Stepwise substitutions in a 78-residue minibinder directed at a DUF177 domain-containing protein

The target was a DUF177 domain-containing protein from Pseudomonadota, and the sequence used may represent one domain of it. Structures and binding outcomes alike were computed, never measured, so whether any design binds in reality is unknown.

Target sequence: MQKKFSYPLTVADLPQAEQHYRLRAEEADCRYLAEVLQLPAVNRLEADLRLKNNHAEGILDVSGHVFAGIKLESVISLELFDQNYDFDFSLRFDTRATYASQREEAEDWTADLPDVVVGGKIDLADIVIEQIALRLDDYPRRPGEVFVFESEFDDGTEDKHNPFDVLAKLKK

Starting binder, the first reference: SSEAEEILEAVKEYLADLLEERKEAEEDEEEAIFISQRYARLAKRIFREVRKETGDEEVIREVWDYVYDFMEELEASQ

The target site combined helical residues (among them Tyr99, Arg103, Asp126, Glu130 and Leu167), strand residues (Phe93, Lys121 to Asp123) and loops (Trp109 to Val118, Pro163 and Phe164). The binder was modelled as three helices. Each step below was compared with the reference standing at that point.

Step 1 combined p.Ala10Gly in binder helix 1 with p.Glu49Asp in helix 2. Predicted affinity was essentially unchanged, and the reference was kept. Ala10 had packed against target Phe164, which Gly10 scarcely reached. Glu49 had packed against target Pro163, and the shorter Asp49 made no steady contact. These contacts at the edge of the site were probably minor contributors.

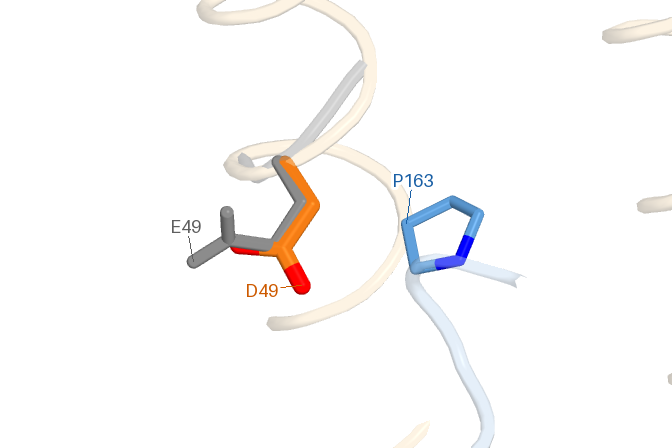
Close-up of p.Glu49Asp near target Pro163, with the old side chain in gray, the new one in orange and the target residue in blue. The close-ups each come from a single predicted structure, whose polar contacts are dashed; the text follows the consensus of the predictions, so the two can differ.

Step 2 introduced p.Glu21Gln in helix 1, p.Arg51Lys in helix 2, and p.Arg61Met and p.Asp65Glu in helix 3. Computed binding again stayed about level, and the reference was retained. Gln21 lost the salt bridge of Glu21 with target Lys171. Lys51 gave up the hydrogen bond to the backbone of target Thr110 but packed against Trp109, as Met61 did in place of Arg61. Glu65 kept the salt bridge with target Arg103, as expected of a side chain with the same negative charge.

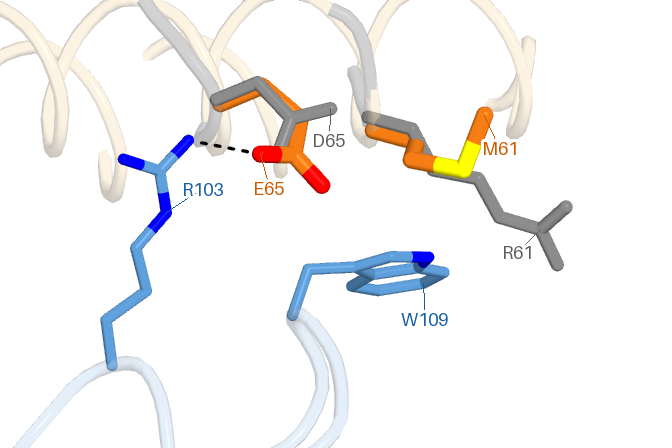
Close-up of p.Asp65Glu and p.Arg61Met with target residues Arg103 and Trp109.

Step 3 placed two tryptophans in helix 2, p.Glu30Trp and p.Ile46Trp. The double variant was expected to be a weaker binder, so the reference stood. Glu30 had formed a salt bridge with target Lys121; Trp30 instead packed against Pro8, Leu9 and Lys121. Residue 46 moved its packing from target Leu167 to Phe164. Loss of the negative charge facing Lys121 may have contributed, but the two changes were not separated.

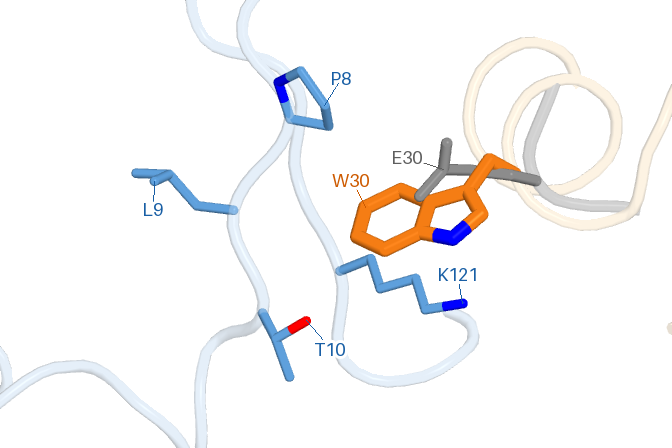
Close-up of p.Glu30Trp with target residues Pro8, Leu9, Thr10 and Lys121.

Step 4 paired p.Phe34Ile with p.Gln37Asn, both in helix 2. Predicted binding was stronger, and this variant became the reference. Phe34 had packed against target Pro8, Lys121, Ile122 and Asp123; Ile34 released Pro8, kept the other three and added Asp126. Asn37 preserved the hydrogen bonds of Gln37 to the backbone of Val118 and Lys121 and also packed against Val118. The smaller side chains may simply have fitted this strand better, although neither was tested alone.

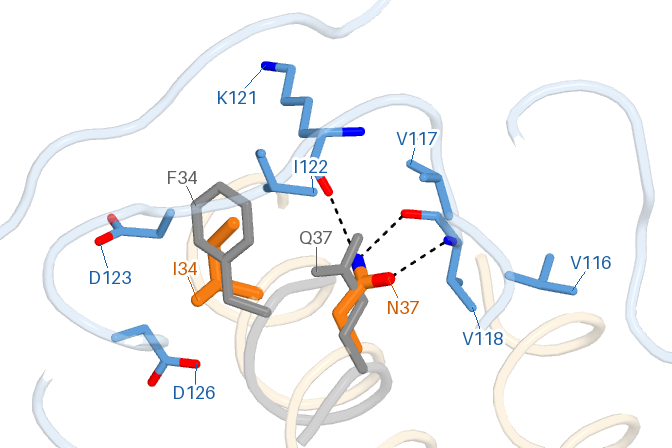
Close-up of p.Phe34Ile and p.Gln37Asn with target residues Val116 to Val118, Lys121 to Asp123 and Asp126.

Step 5 carried p.Tyr14Phe in helix 1 and p.Asn37Leu, p.Leu42Phe and p.Arg45Glu in helix 2. The combination was expected to reduce affinity greatly and was set aside. Phe14 packed against target Leu167 and Ala168, and Phe42 against Leu167 and Leu170, so nonpolar contact was gained. Leu37, however, still packed against Val118 but lost both backbone hydrogen bonds, which its nonpolar side chain cannot make. That loss is a likely contributor, not an isolated cause.

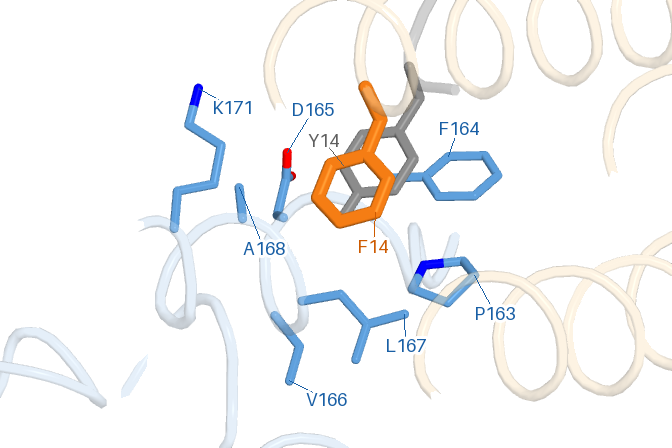
Close-up of p.Tyr14Phe with target residues Pro163 to Ala168 and Lys171.

Step 6 changed helix 2 through p.Asn37His and p.Glu49Pro, and helix 3 through p.Ile60Met and p.Glu72Tyr. Computed binding went down sharply, leaving the reference in place. The model no longer placed the binder reliably, so no new contacts can be read. At stake were the hydrogen bonds of Asn37, the packing of Ile60 against target Trp109, and the contacts of Glu72 with Tyr99, Ala100 and Arg103. Proline tends to disrupt helices, and Pro49 lay within one, which may have mattered.

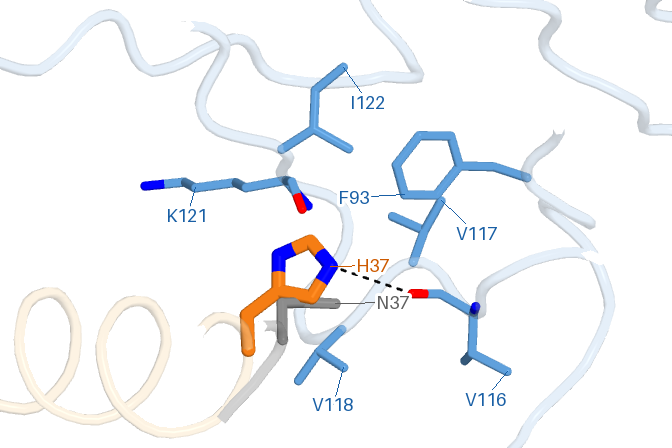
Close-up of p.Asn37His with target residues Phe93, Val116 to Val118, Lys121 and Ile122.

Step 7 joined p.Asp17Glu in helix 1, p.Leu42Asn and p.Arg48Lys in helix 2, and p.Tyr68Thr in helix 3. Predicted affinity was lower, and the reference did not change. Tyr68 had packed against target Tyr99 and Arg103 and hydrogen-bonded to Gln102; Thr68 hydrogen-bonded to Arg103 and packed against Arg103 and Trp109. Lys48 kept the salt bridge with Asp112. The binder also shifted on the target, which blurs attribution, but loss of the aromatic ring beside Tyr99 could have played a part.

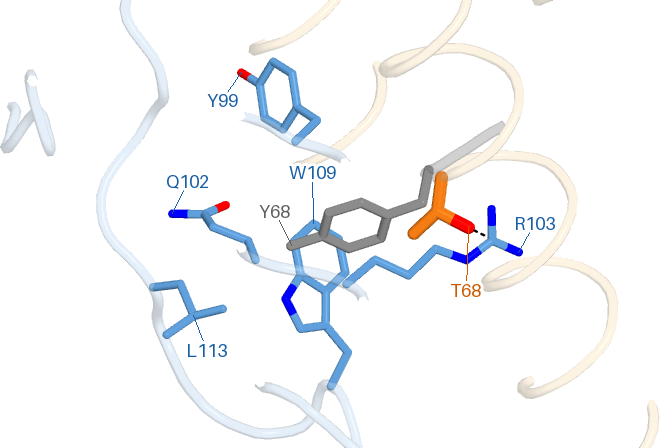
Close-up of p.Tyr68Thr with target residues Tyr99, Gln102, Arg103, Trp109 and Leu113.

Step 8 altered charge at four positions: p.Arg41Glu and p.Glu49Asp in helix 2, p.Glu72Gln and p.Glu75Gln in helix 3. This variant was expected to be a far weaker binder and was not adopted. No dependable placement was obtained. In the reference, Arg41 formed salt bridges with target Asp126 and Glu130, and Glu75 hydrogen-bonded to the backbone of Tyr99. A negative Glu41 would probably be repelled by those acidic target residues.

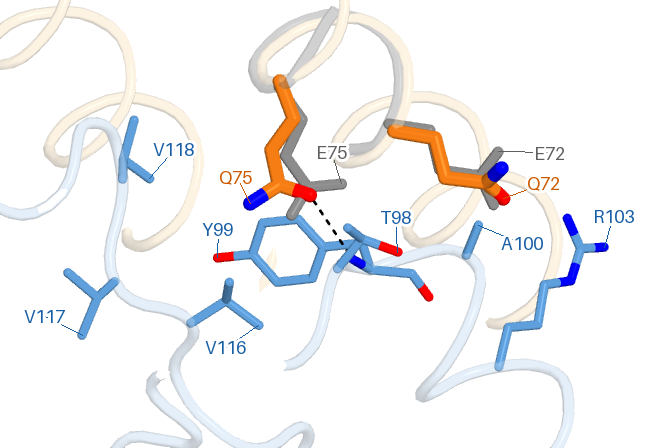
Close-up of p.Glu75Gln and p.Glu72Gln with target residues Thr98 to Ala100, Arg103 and Val116 to Val118.

Step 9 comprised p.Val11Leu in helix 1, p.Glu30Lys in helix 2, and p.Glu57Val and p.Tyr68Gln in helix 3. Predicted binding was much weaker, and the reference remained. The interface could again not be modelled with confidence. The reference had Glu30 in a salt bridge with target Lys121, Glu57 packed against Trp109, and Tyr68 in contact with Tyr99, Gln102 and Arg103. Lys30 would set positive charge near positive Lys121, a plausible but unisolated penalty.

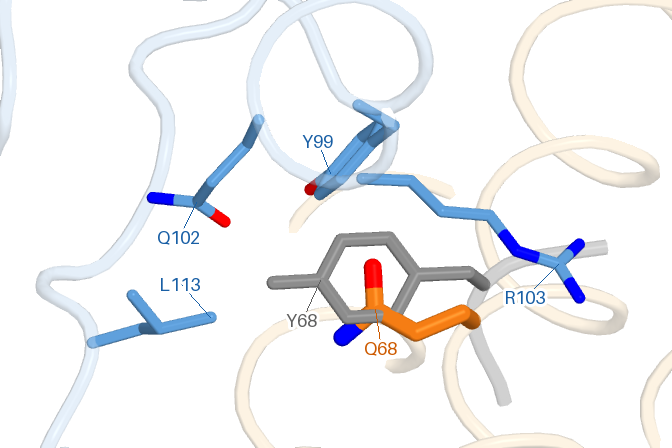
Close-up of p.Tyr68Gln with target residues Tyr99, Gln102, Arg103 and Leu113.

Step 10 made four changes in helix 2: p.Ile34Val, p.Tyr39Trp, p.Arg45Leu and p.Glu53Lys. Computed binding went down, and the reference was kept. Trp39 gained a hydrogen bond to the backbone of target Lys171, Leu45 packed against Glu130, Leu134 and Leu167, and Lys53 reached Pro163. Against these gains, Val34 lost every steady contact that Ile34 had made with Lys121, Ile122, Asp123 and Asp126. Its shorter side chain may explain part of the result.

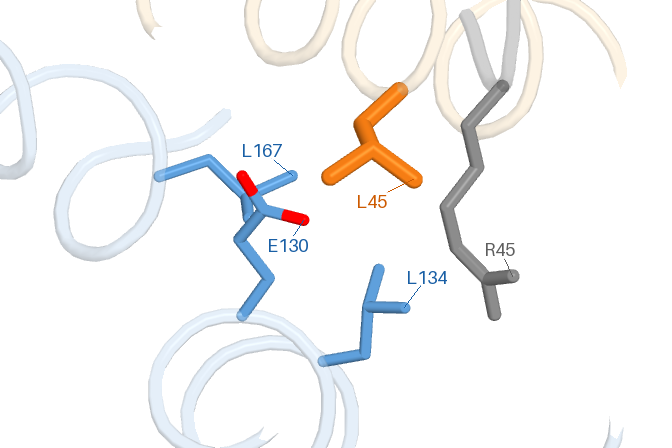
Close-up of p.Arg45Leu with target residues Glu130, Leu134 and Leu167.

Step 11 tested p.Ile34Glu in helix 2 together with p.Glu75Trp in helix 3. The pair was expected to reduce affinity strongly, and the reference was unchanged. The prediction did not settle on a credible interface. Glu34 would bring negative charge towards target Asp123 and Asp126, a likely source of repulsion, while Trp75 replaced the residue that had bonded to the backbone of Tyr99.

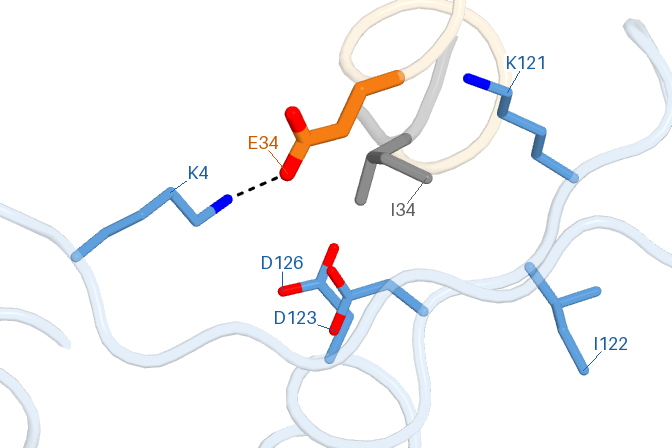
Close-up of p.Ile34Glu with target residues Lys4, Lys121 to Asp123 and Asp126.

Step 12 put p.Arg41Ile beside p.Leu42Phe in helix 2. Predicted affinity was far lower, so the reference persisted. Ile41 still packed against target Phe93 but lost Asp115 and the salt bridges with Asp126 and Glu130. Phe42 made only faint contact with Pro163 and Leu167, and Ile34 let go of Lys121 and Ile122. An uncharged residue 41 cannot pair with the acidic target residues, which probably accounts for some of the loss.

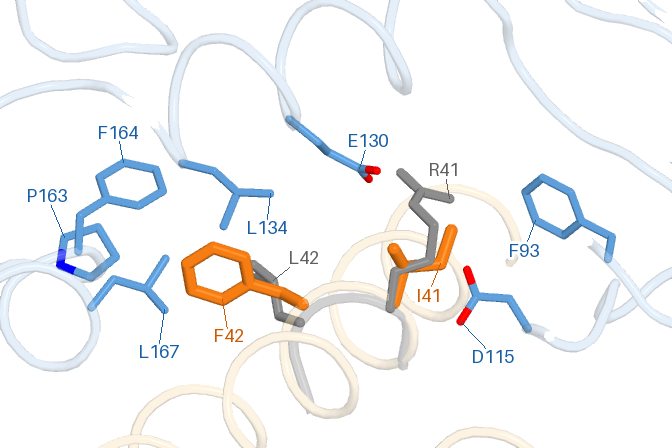
Close-up of p.Arg41Ile and p.Leu42Phe with target residues Phe93, Asp115, Glu130, Leu134, Pro163, Phe164 and Leu167.

Step 13 combined p.Lys44Arg in helix 2 with p.Trp64Tyr in helix 3. Predicted binding was neither clearly stronger nor weaker, and the reference was retained. Arg44 kept the hydrogen bond to target Gln102 and its packing against Leu113 and Pro114; it lost the bonds to their backbone but gained a salt bridge with Asp115. Tyr64 packed against Trp109 without touching Arg103. Both substitutions were conservative, in charge and in aromaticity, respectively.

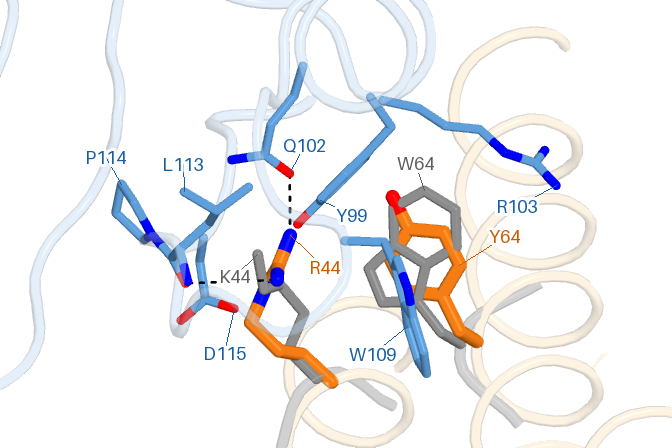
Close-up of p.Lys44Arg and p.Trp64Tyr with target residues Tyr99, Gln102, Arg103, Trp109 and Leu113 to Asp115.

Step 14 brought p.Leu42His, p.Ile46Met and p.Arg48Met into helix 2 and p.Arg61Trp into helix 3. Computed binding held about steady, and the reference was not replaced. His42 packed against target Glu130 and Leu170, Met46 kept Leu167, and Trp61 covered Asp108 and Trp109. Met48 lost the salt bridge with Asp112 and the hydrogen bond to the backbone of Leu113. Gains and losses may have offset one another.

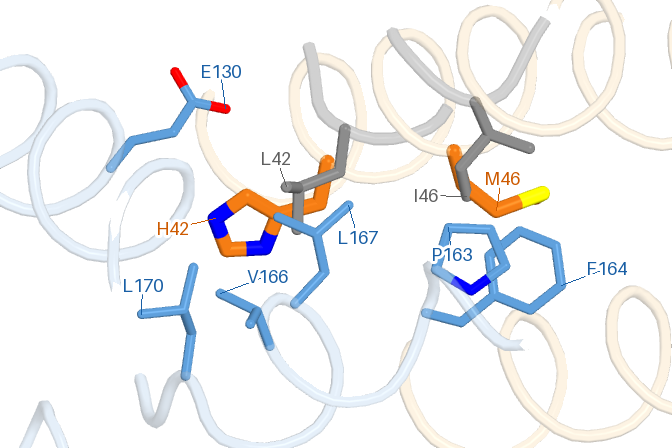
Close-up of p.Leu42His and p.Ile46Met with target residues Glu130, Pro163, Phe164, Val166, Leu167 and Leu170.

Step 15 united p.Asp17Tyr in helix 1, p.Lys44Asn in helix 2, and p.Glu57Leu and p.Glu72Ile in helix 3. The variant was expected to be a stronger binder and became the reference. Tyr17, like Asp17, made no steady contact. Asn44 hydrogen-bonded to target Asp115 and the backbone of Leu113, but no longer to Gln102. Leu57 kept the packing against Trp109, and Ile72 that against Tyr99 and Ala100, despite losing the salt bridge with Arg103. Nonpolar side chains may suit these surfaces, though no single change can be credited.

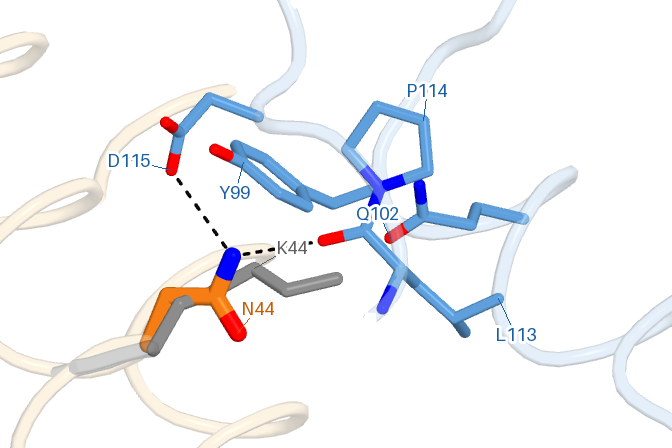
Close-up of p.Lys44Asn with target residues Tyr99, Gln102 and Leu113 to Asp115.

Step 16 consisted of p.Glu30Lys, p.Arg38Leu, p.Arg48Lys and p.Arg51Asn, all in helix 2. Predicted binding was far weaker, and the reference was left as it stood. Leu38 packed against target Glu130 but lost the salt bridge of Arg38 with Asp126. Lys48 bridged to Asp112 and Asp115, whereas Asn51 lost the salt bridge with Asp112 and the hydrogen bonds to the backbone of Trp109 and Ala111. The binder also moved on the target. Reduced positive charge facing acidic residues is a probable factor.

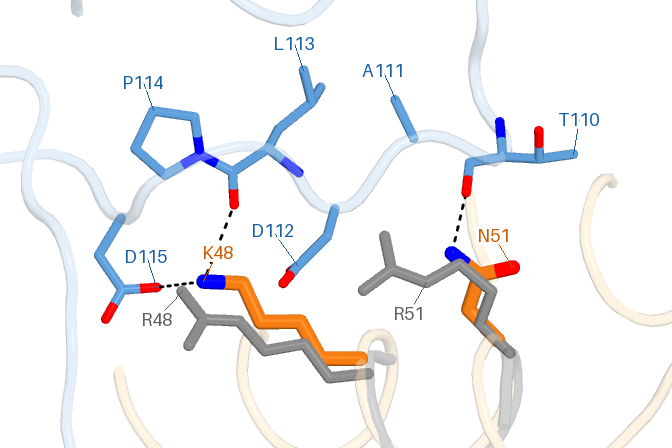
Close-up of p.Arg51Asn and p.Arg48Lys with target residues Thr110 to Asp115, the old binder being laid onto the new pose.

The best design overall was therefore the variant from step 15, carrying p.Asp17Tyr, p.Phe34Ile, p.Gln37Asn, p.Lys44Asn, p.Glu57Leu and p.Glu72Ile. It was predicted to bind far more strongly than the starting binder, through a confidently modelled interface.

Best design: SSEAEEILEAVKEYLAYLLEERKEAEEDEEEAIIISNRYARLANRIFREVRKETGDLEVIREVWDYVYDFMIELEASQ

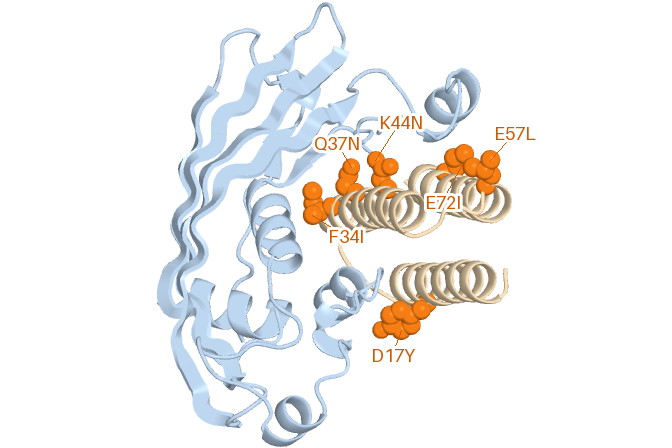
The whole final complex, with the target in pale blue, the binder in pale orange and side chains that differ from the start as orange spheres.

Taken together, the predictions favored a binder whose helix 2 carried most of the polar interface. Position 34 appeared to want a mid-sized nonpolar side chain: isoleucine accompanied a gain, whereas valine and glutamate accompanied losses. Position 37 suited a side-chain amide bonded to the backbone of target Val118 and Lys121; leucine and histidine came with large losses. Arginine was favored at 41, and probably at 38, facing target Asp126 and Glu130. Glutamate was the safer choice at 30, near Lys121. Position 44 accepted lysine, arginine or asparagine, all polar. In helix 3, nonpolar or aromatic residues at 57, 60, 61 and 64 suited target Trp109, although valine at 57 occurred in a poor combination. Tyr68 and Glu75 were best left in place, and isoleucine was the most promising residue at 72. The predictions advised against acidic residues facing Asp123, Asp126 and Glu130, added positive charge near Lys121, and proline within helix 2. Because substitutions were always made in groups, each of these preferences remains provisional.